Engineer: How does a small protein grip a patch with little charge, made mostly of nonpolar side chains and glycine-rich loops? The target is an OmpW-family exported protein from a mine drainage metagenome, and the design is an 88-residue minibinder.

Target: MQHKIATLALGTALALAATGAHAGNSYPNDVRIGAYLVHFDSTATDITGPYTVPGLNTSIGSTTTLYLAYVRQFTTHFQLELAMGWPPVTYAKAVGPAFVGSVPYNGRQIASIRWFSPTALLEYSFFSPQSTWRPFVGIGVNYTRFFSRQITAAGAAVSGGPTSISLPASVGPAVTGGVLYRLSARWHVVASYSVAQVNSRLTTDTAGVLRSSKIHFWPNAVVISVGYSF

Starting binder: DFEEELEEDLEEVRELAEDLKEELKEEGVEITYTVEPFPNPYDPERPEIPLLVITFKDKDGKTMYVIQYFYEKEGAYEEILSTIRSVV

Analyst: Such a surface offers hydrocarbon to cover and backbone groups to hydrogen-bond with. All structures and outcomes here are computed, not measured in a laboratory. Each variant is compared with the parent, the best design up to that point.

Engineer: What comes of pairing the binder edits Val53→Ile, in strand 2, and Phe70→Tyr, in a loop?

Analyst: Computed binding goes up, and both edits carry forward. Binder residue 53 switches from target Val53 to target Tyr51. Phe70 lies against target Val158, Ser159 and Gly160, whereas Tyr70 hydrogen-bonds to the backbone of all three and reaches target Val100. The new hydroxyl plausibly suits that backbone, but neither edit can be credited alone.

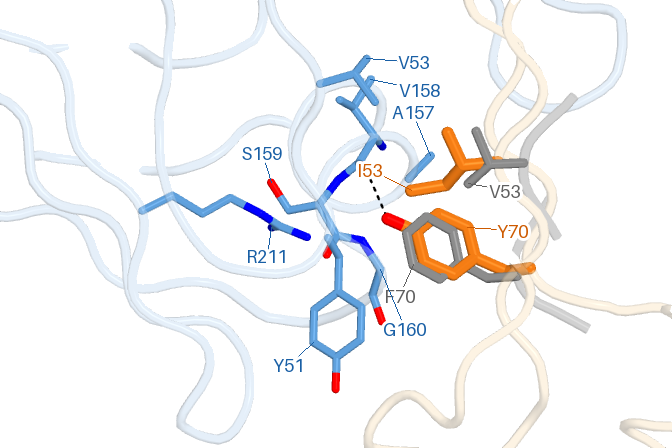
Val53→Ile and Phe70→Tyr, with old side chains in gray, new ones in orange, and target residues including Tyr51, Val53 and Val158 to Gly160 in blue. Each close-up shows one of several predicted models, with close polar atoms joined by dashes; the text goes by what most predictions agree on, which may be fewer bonds.

Engineer: And Thr83→Ala, in helix 2?

Analyst: The predicted effect is negative, so threonine stays. It nestles against target Phe99 and Ser102, while alanine only grazes target Gly101 and Ser102. Binder Glu79 also loses its hydrogen bonds to that serine. A lone methyl group seems too small to keep the helix seated.

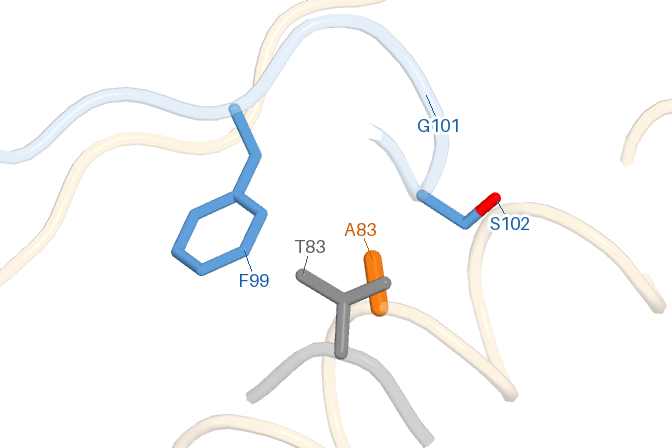
Thr83→Ala beside target Phe99, Gly101 and Ser102.

Engineer: What does Thr55→Trp do in strand 2?

Analyst: Computed binding is about the same, and the parent stands. Threonine scarcely reaches target Val53, and tryptophan rests against it. The added contact brings no evident benefit.

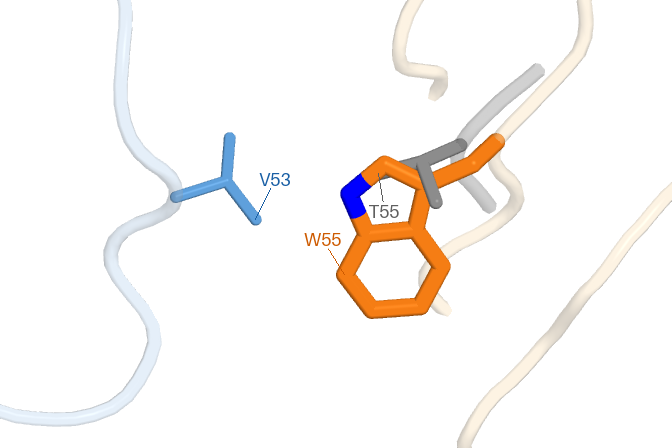
Thr55→Trp with target Val53.

Engineer: How about Leu51→Phe, on the same strand?

Analyst: The predicted effect is roughly neutral, so leucine remains. Both side chains meet target Tyr51, which suggests that an aromatic ring covers it no better than an aliphatic group does.

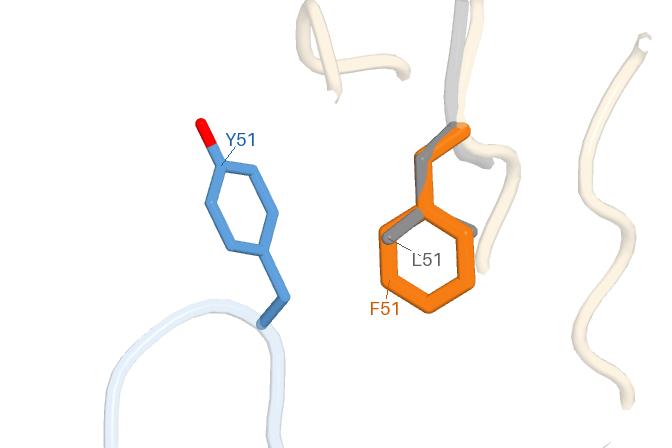
Leu51→Phe next to target Tyr51.

Engineer: What happens with Tyr42→Leu, in the loop after strand 1?

Analyst: Computed binding goes down, and the edit is dropped. Tyrosine lies against target Gly161 and Pro162, but leucine finds no lasting contact. Flat aromatic rings often stack well on proline and glycine, and a shorter, branched side chain probably cannot do the same here.

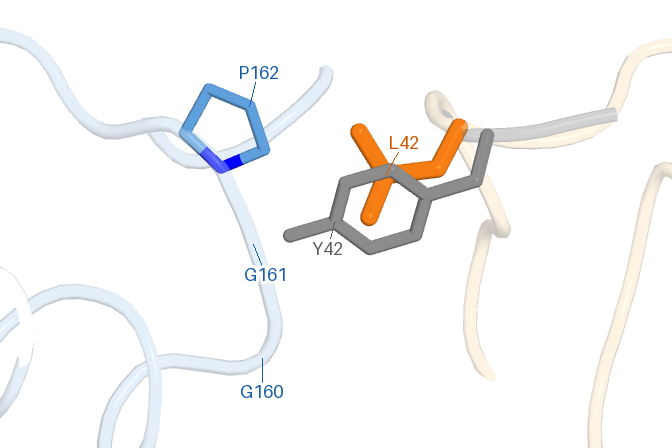
Tyr42→Leu near target Gly160, Gly161 and Pro162.

Engineer: Suppose helix 2 takes Thr83→Ile and Val87→Ala together.

Analyst: The pair has a negative predicted effect, and neither is kept. Isoleucine preserves threonine's contacts with target Phe99 and Ser102, while alanine gives up valine's hold on that phenylalanine. Uncovering the ring may be the cost, although the isoleucine could contribute too.

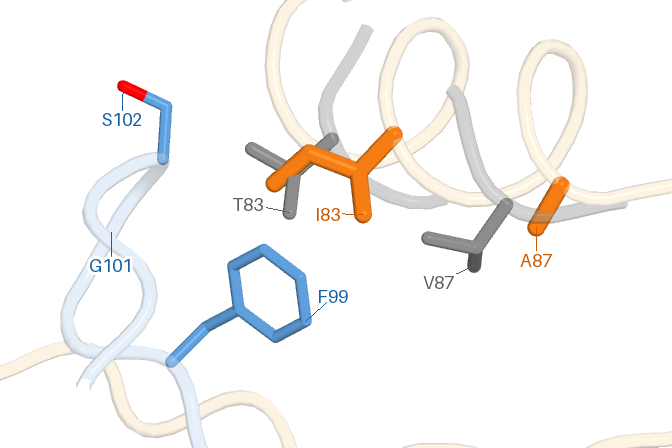
Thr83→Ile and Val87→Ala with target Phe99, Gly101 and Ser102.

Engineer: How does Val66→Glu, in strand 3, fare?

Analyst: Computed binding goes down sharply, so valine stays. It touches target Val53 and Ala98 while its backbone pairs with target Pro97 and Phe99. The variant cannot be placed reliably on the target, leaving its contacts unknown. The likely problem is burying a charge in a nonpolar spot beside paired strands.

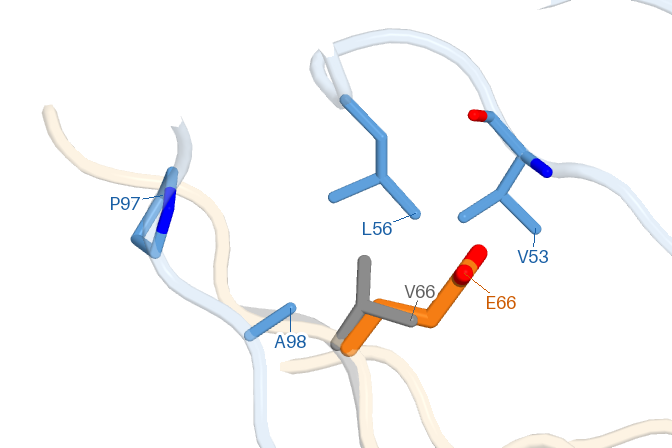
Val66→Glu, overlaid on the parent's pose, with target Val53, Leu56, Pro97 and Ala98.

Engineer: What about the charge reversal Glu72→Lys, in the loop after strand 3?

Analyst: The predicted effect is positive, and this variant becomes the parent. Neither side chain makes steady contact with the target, so the contacts do not explain the gain. Easing repulsion within this very acidic binder is one possibility.

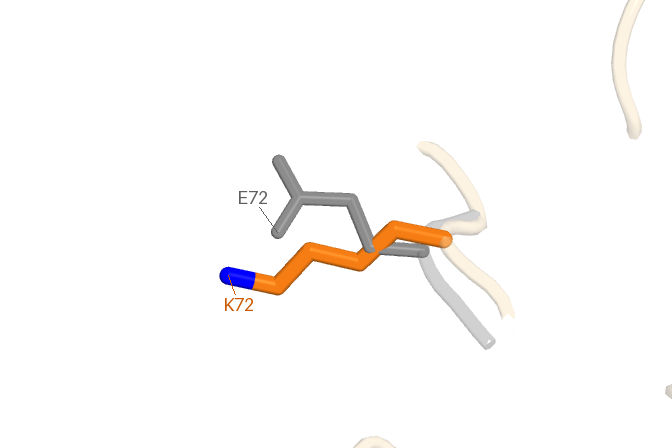
Glu72→Lys, with no target residue near enough to draw.

Engineer: And Glu79→Asn, in helix 2?

Analyst: Computed binding hardly moves, and glutamate is retained. It touches target Gly101 and Ser102 and hydrogen-bonds to the serine's backbone and side chain, whereas asparagine merely brushes that serine. Those bonds may be worth little, perhaps because water can replace them.

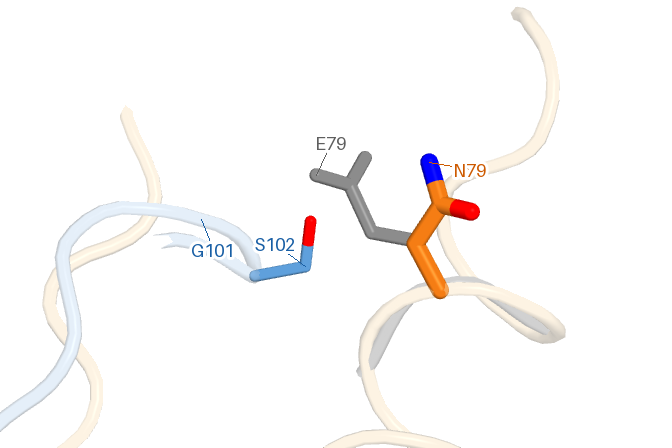
Glu79→Asn beside target Gly101 and Ser102.

Engineer: What follows from Tyr65→Met, in strand 3?

Analyst: Predicted binding goes down, leaving the parent in place. Tyrosine spans target Pro97 and Phe99, but methionine meets only the latter, and binder Val87 loses touch with that ring. The broader aromatic side chain appears to cover this patch better.

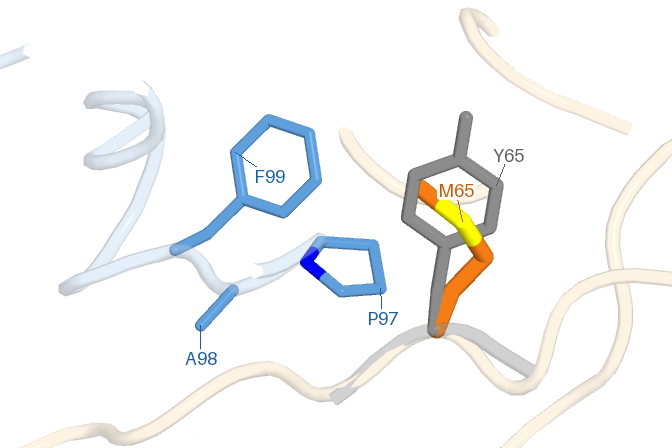
Tyr65→Met with target Pro97, Ala98 and Phe99.

Engineer: Two residues along, what does Ile67→Trp do?

Analyst: Its predicted effect is strongly negative, so isoleucine stays. Both side chains contact target Phe99, but binder Thr63 and Tyr65 come off target Pro97, and binder Tyr70 trades target Val100 for Val158. The bulky indole may disturb how the whole strand lies, though the contacts only partly explain so large a drop.

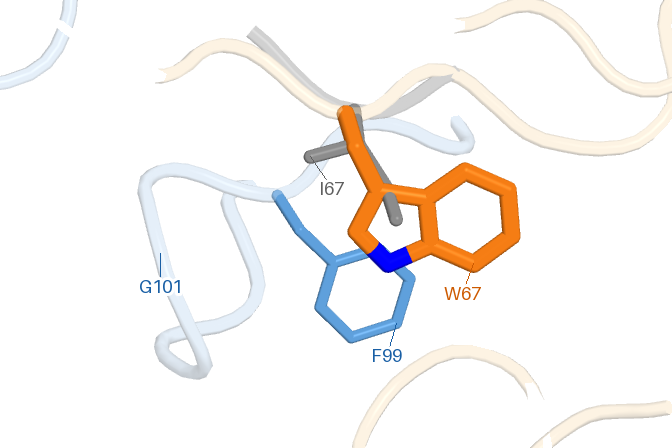
Ile67→Trp near target Phe99 and Gly101.

Engineer: Back in strand 2, how does Leu51→Trp compare?

Analyst: Computed binding goes down, and leucine is kept. Tryptophan still meets target Tyr51, but binder Glu36 loses that tyrosine and binder Phe38 loses target Val209. Since phenylalanine is tolerated here, the trouble is probably the larger ring system crowding its neighbors.

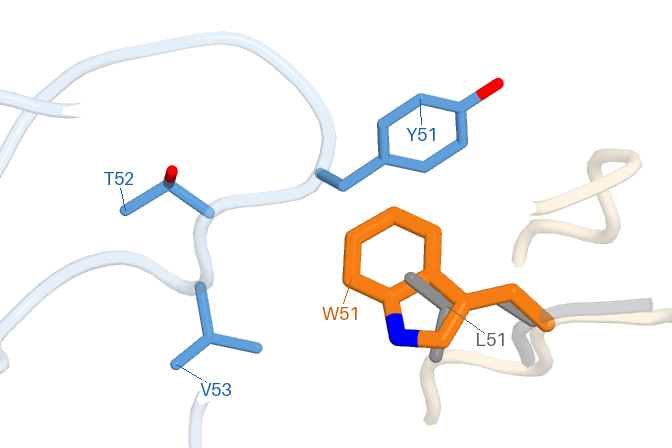
Leu51→Trp alongside target Tyr51, Thr52 and Val53.

Engineer: What is the result of Pro39→Ala, in strand 1?

Analyst: Computed binding falls a long way, and the edit is discarded. Proline sits against target Ala207 and Val209, while alanine just skims target Gly160 and Ala207. The backbone hydrogen bond from binder Pro37 to target Tyr51 also disappears. Proline likely supplies both nonpolar surface and a backbone shape that positions nearby residues.

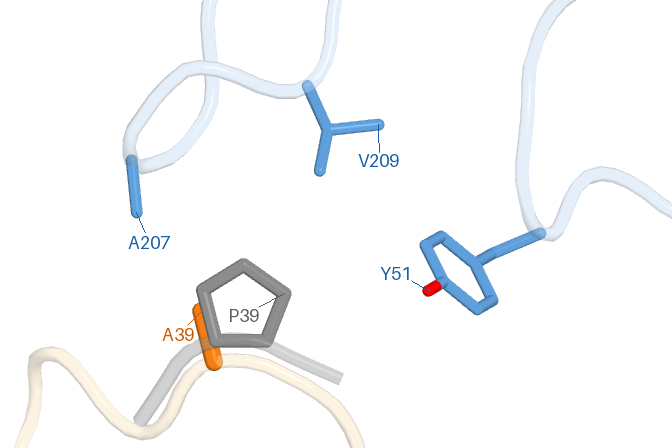
Pro39→Ala with target Tyr51, Ala207 and Val209.

Engineer: And next door, Phe38→Arg?

Analyst: The predicted effect is large and negative, so the parent is unchanged. Phenylalanine bridges target Tyr51, Gly160 and Val209, from three separate stretches of chain. Arginine makes only glancing contacts and the binder shifts, with its Pro37, Pro39 and Pro41 each losing an interaction. A flexible, charged side chain seems a poor substitute for a ring in this nonpolar junction.

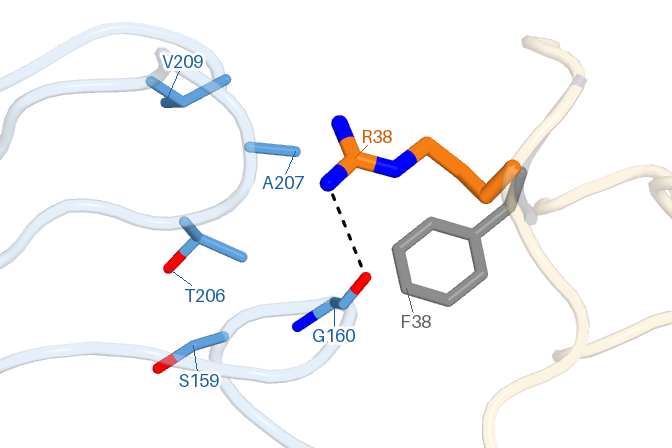
Phe38→Arg, with the parent overlaid on the new pose, near target Ser159, Gly160, Thr206, Ala207 and Val209.

Engineer: What does Gln68→Phe do in strand 3?

Analyst: Computed binding goes up, and the edit joins the parent. Glutamine's backbone pairs with target Phe99 and Gly101, whereas phenylalanine lies against that glycine. The strand's pairing slips by one residue, so binder Tyr65 and Ile67 make the backbone bonds previously made by residues 66 and 68. Binder Tyr69 replaces Tyr70 beside target Val158, and binder Met64 reaches target Pro97 and Phe99. The gain may owe as much to this rearrangement as to the ring itself.

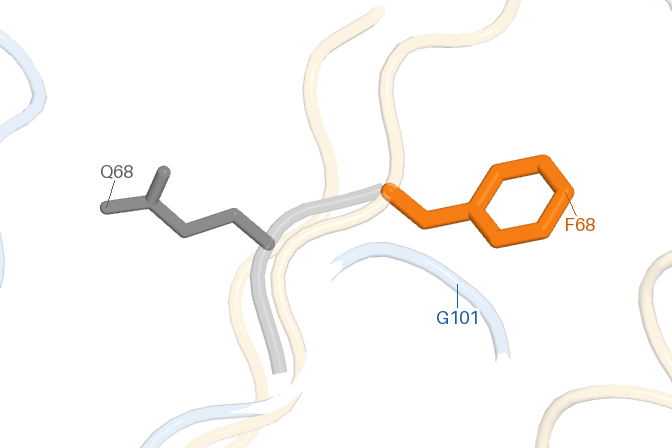
Gln68→Phe, with the earlier binder overlaid on the new pose, beside target Gly101.

Engineer: How do Pro41→His, in a loop, and Met64→Leu, in strand 3, do together?

Analyst: Their predicted effect is negative, and both are dropped. Histidine keeps proline's contact with target Pro162 but loses target Ala207. Methionine covers target Pro97 and Phe99, while leucine hardly reaches the first of them. Each edit thins the packing, so either or both could be responsible.

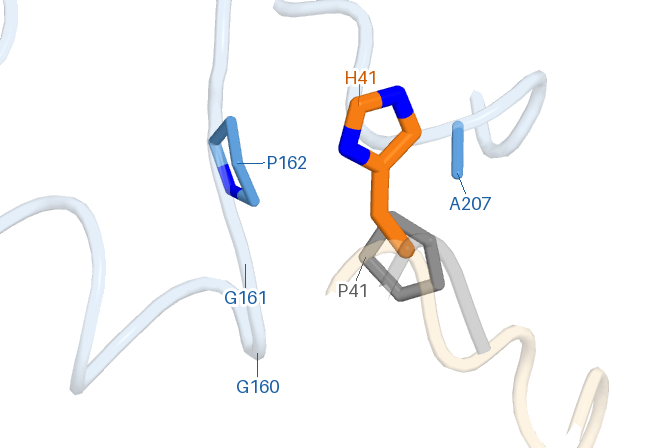
Pro41→His with target Gly160, Gly161, Pro162 and Ala207.

Engineer: Which design is best overall?

Analyst: The one carrying Val53→Ile, Gln68→Phe, Phe70→Tyr and Glu72→Lys. Its predicted binding is far better than the starting design's, and its interface is modelled with confidence.

Final binder: DFEEELEEDLEEVRELAEDLKEELKEEGVEITYTVEPFPNPYDPERPEIPLLIITFKDKDGKTMYVIFYYYKKEGAYEEILSTIRSVV

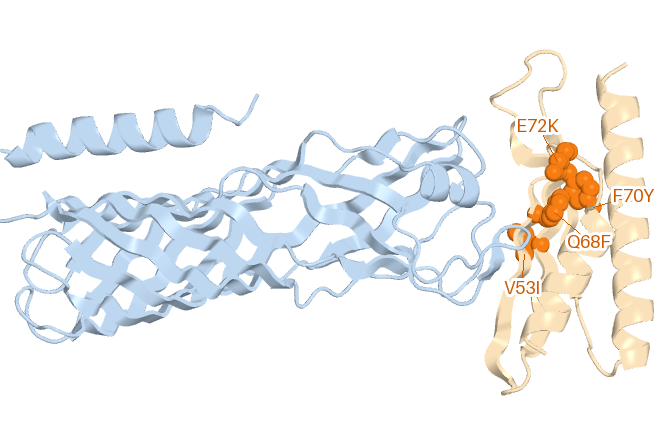
The final complex, with the target in pale blue, the binder in pale orange and side chains that differ from the start as orange spheres.

Engineer: So what does this target want from a binder?

Analyst: The predictions favor a strand that pairs with the target's backbone from Pro97 to Gly101, dressed in nonpolar and aromatic side chains. In the final binder, Tyr65 and Ile67 do the pairing, Met64 and Phe68 add packing, and Tyr69 hydrogen-bonds to target Arg211 and the backbone of target Val158 and Ser159.

They also favor a nonpolar ring at binder position 38 between target Tyr51 and Val209, proline at binder position 39, and an aromatic at binder position 42 against target Pro162. Binder Thr83 and Val87 cover target Phe99 with compact, branched side chains. Binder position 51 accepts leucine or phenylalanine, and position 72 does better with lysine than glutamate.

They argue against charges in the nonpolar contacts, trimming side chains that already pack well, and tryptophan at binder positions 51 or 67. Gaining a contact at binder position 55 or losing hydrogen bonds at 79 barely changes computed binding, so contacts alone are an incomplete guide.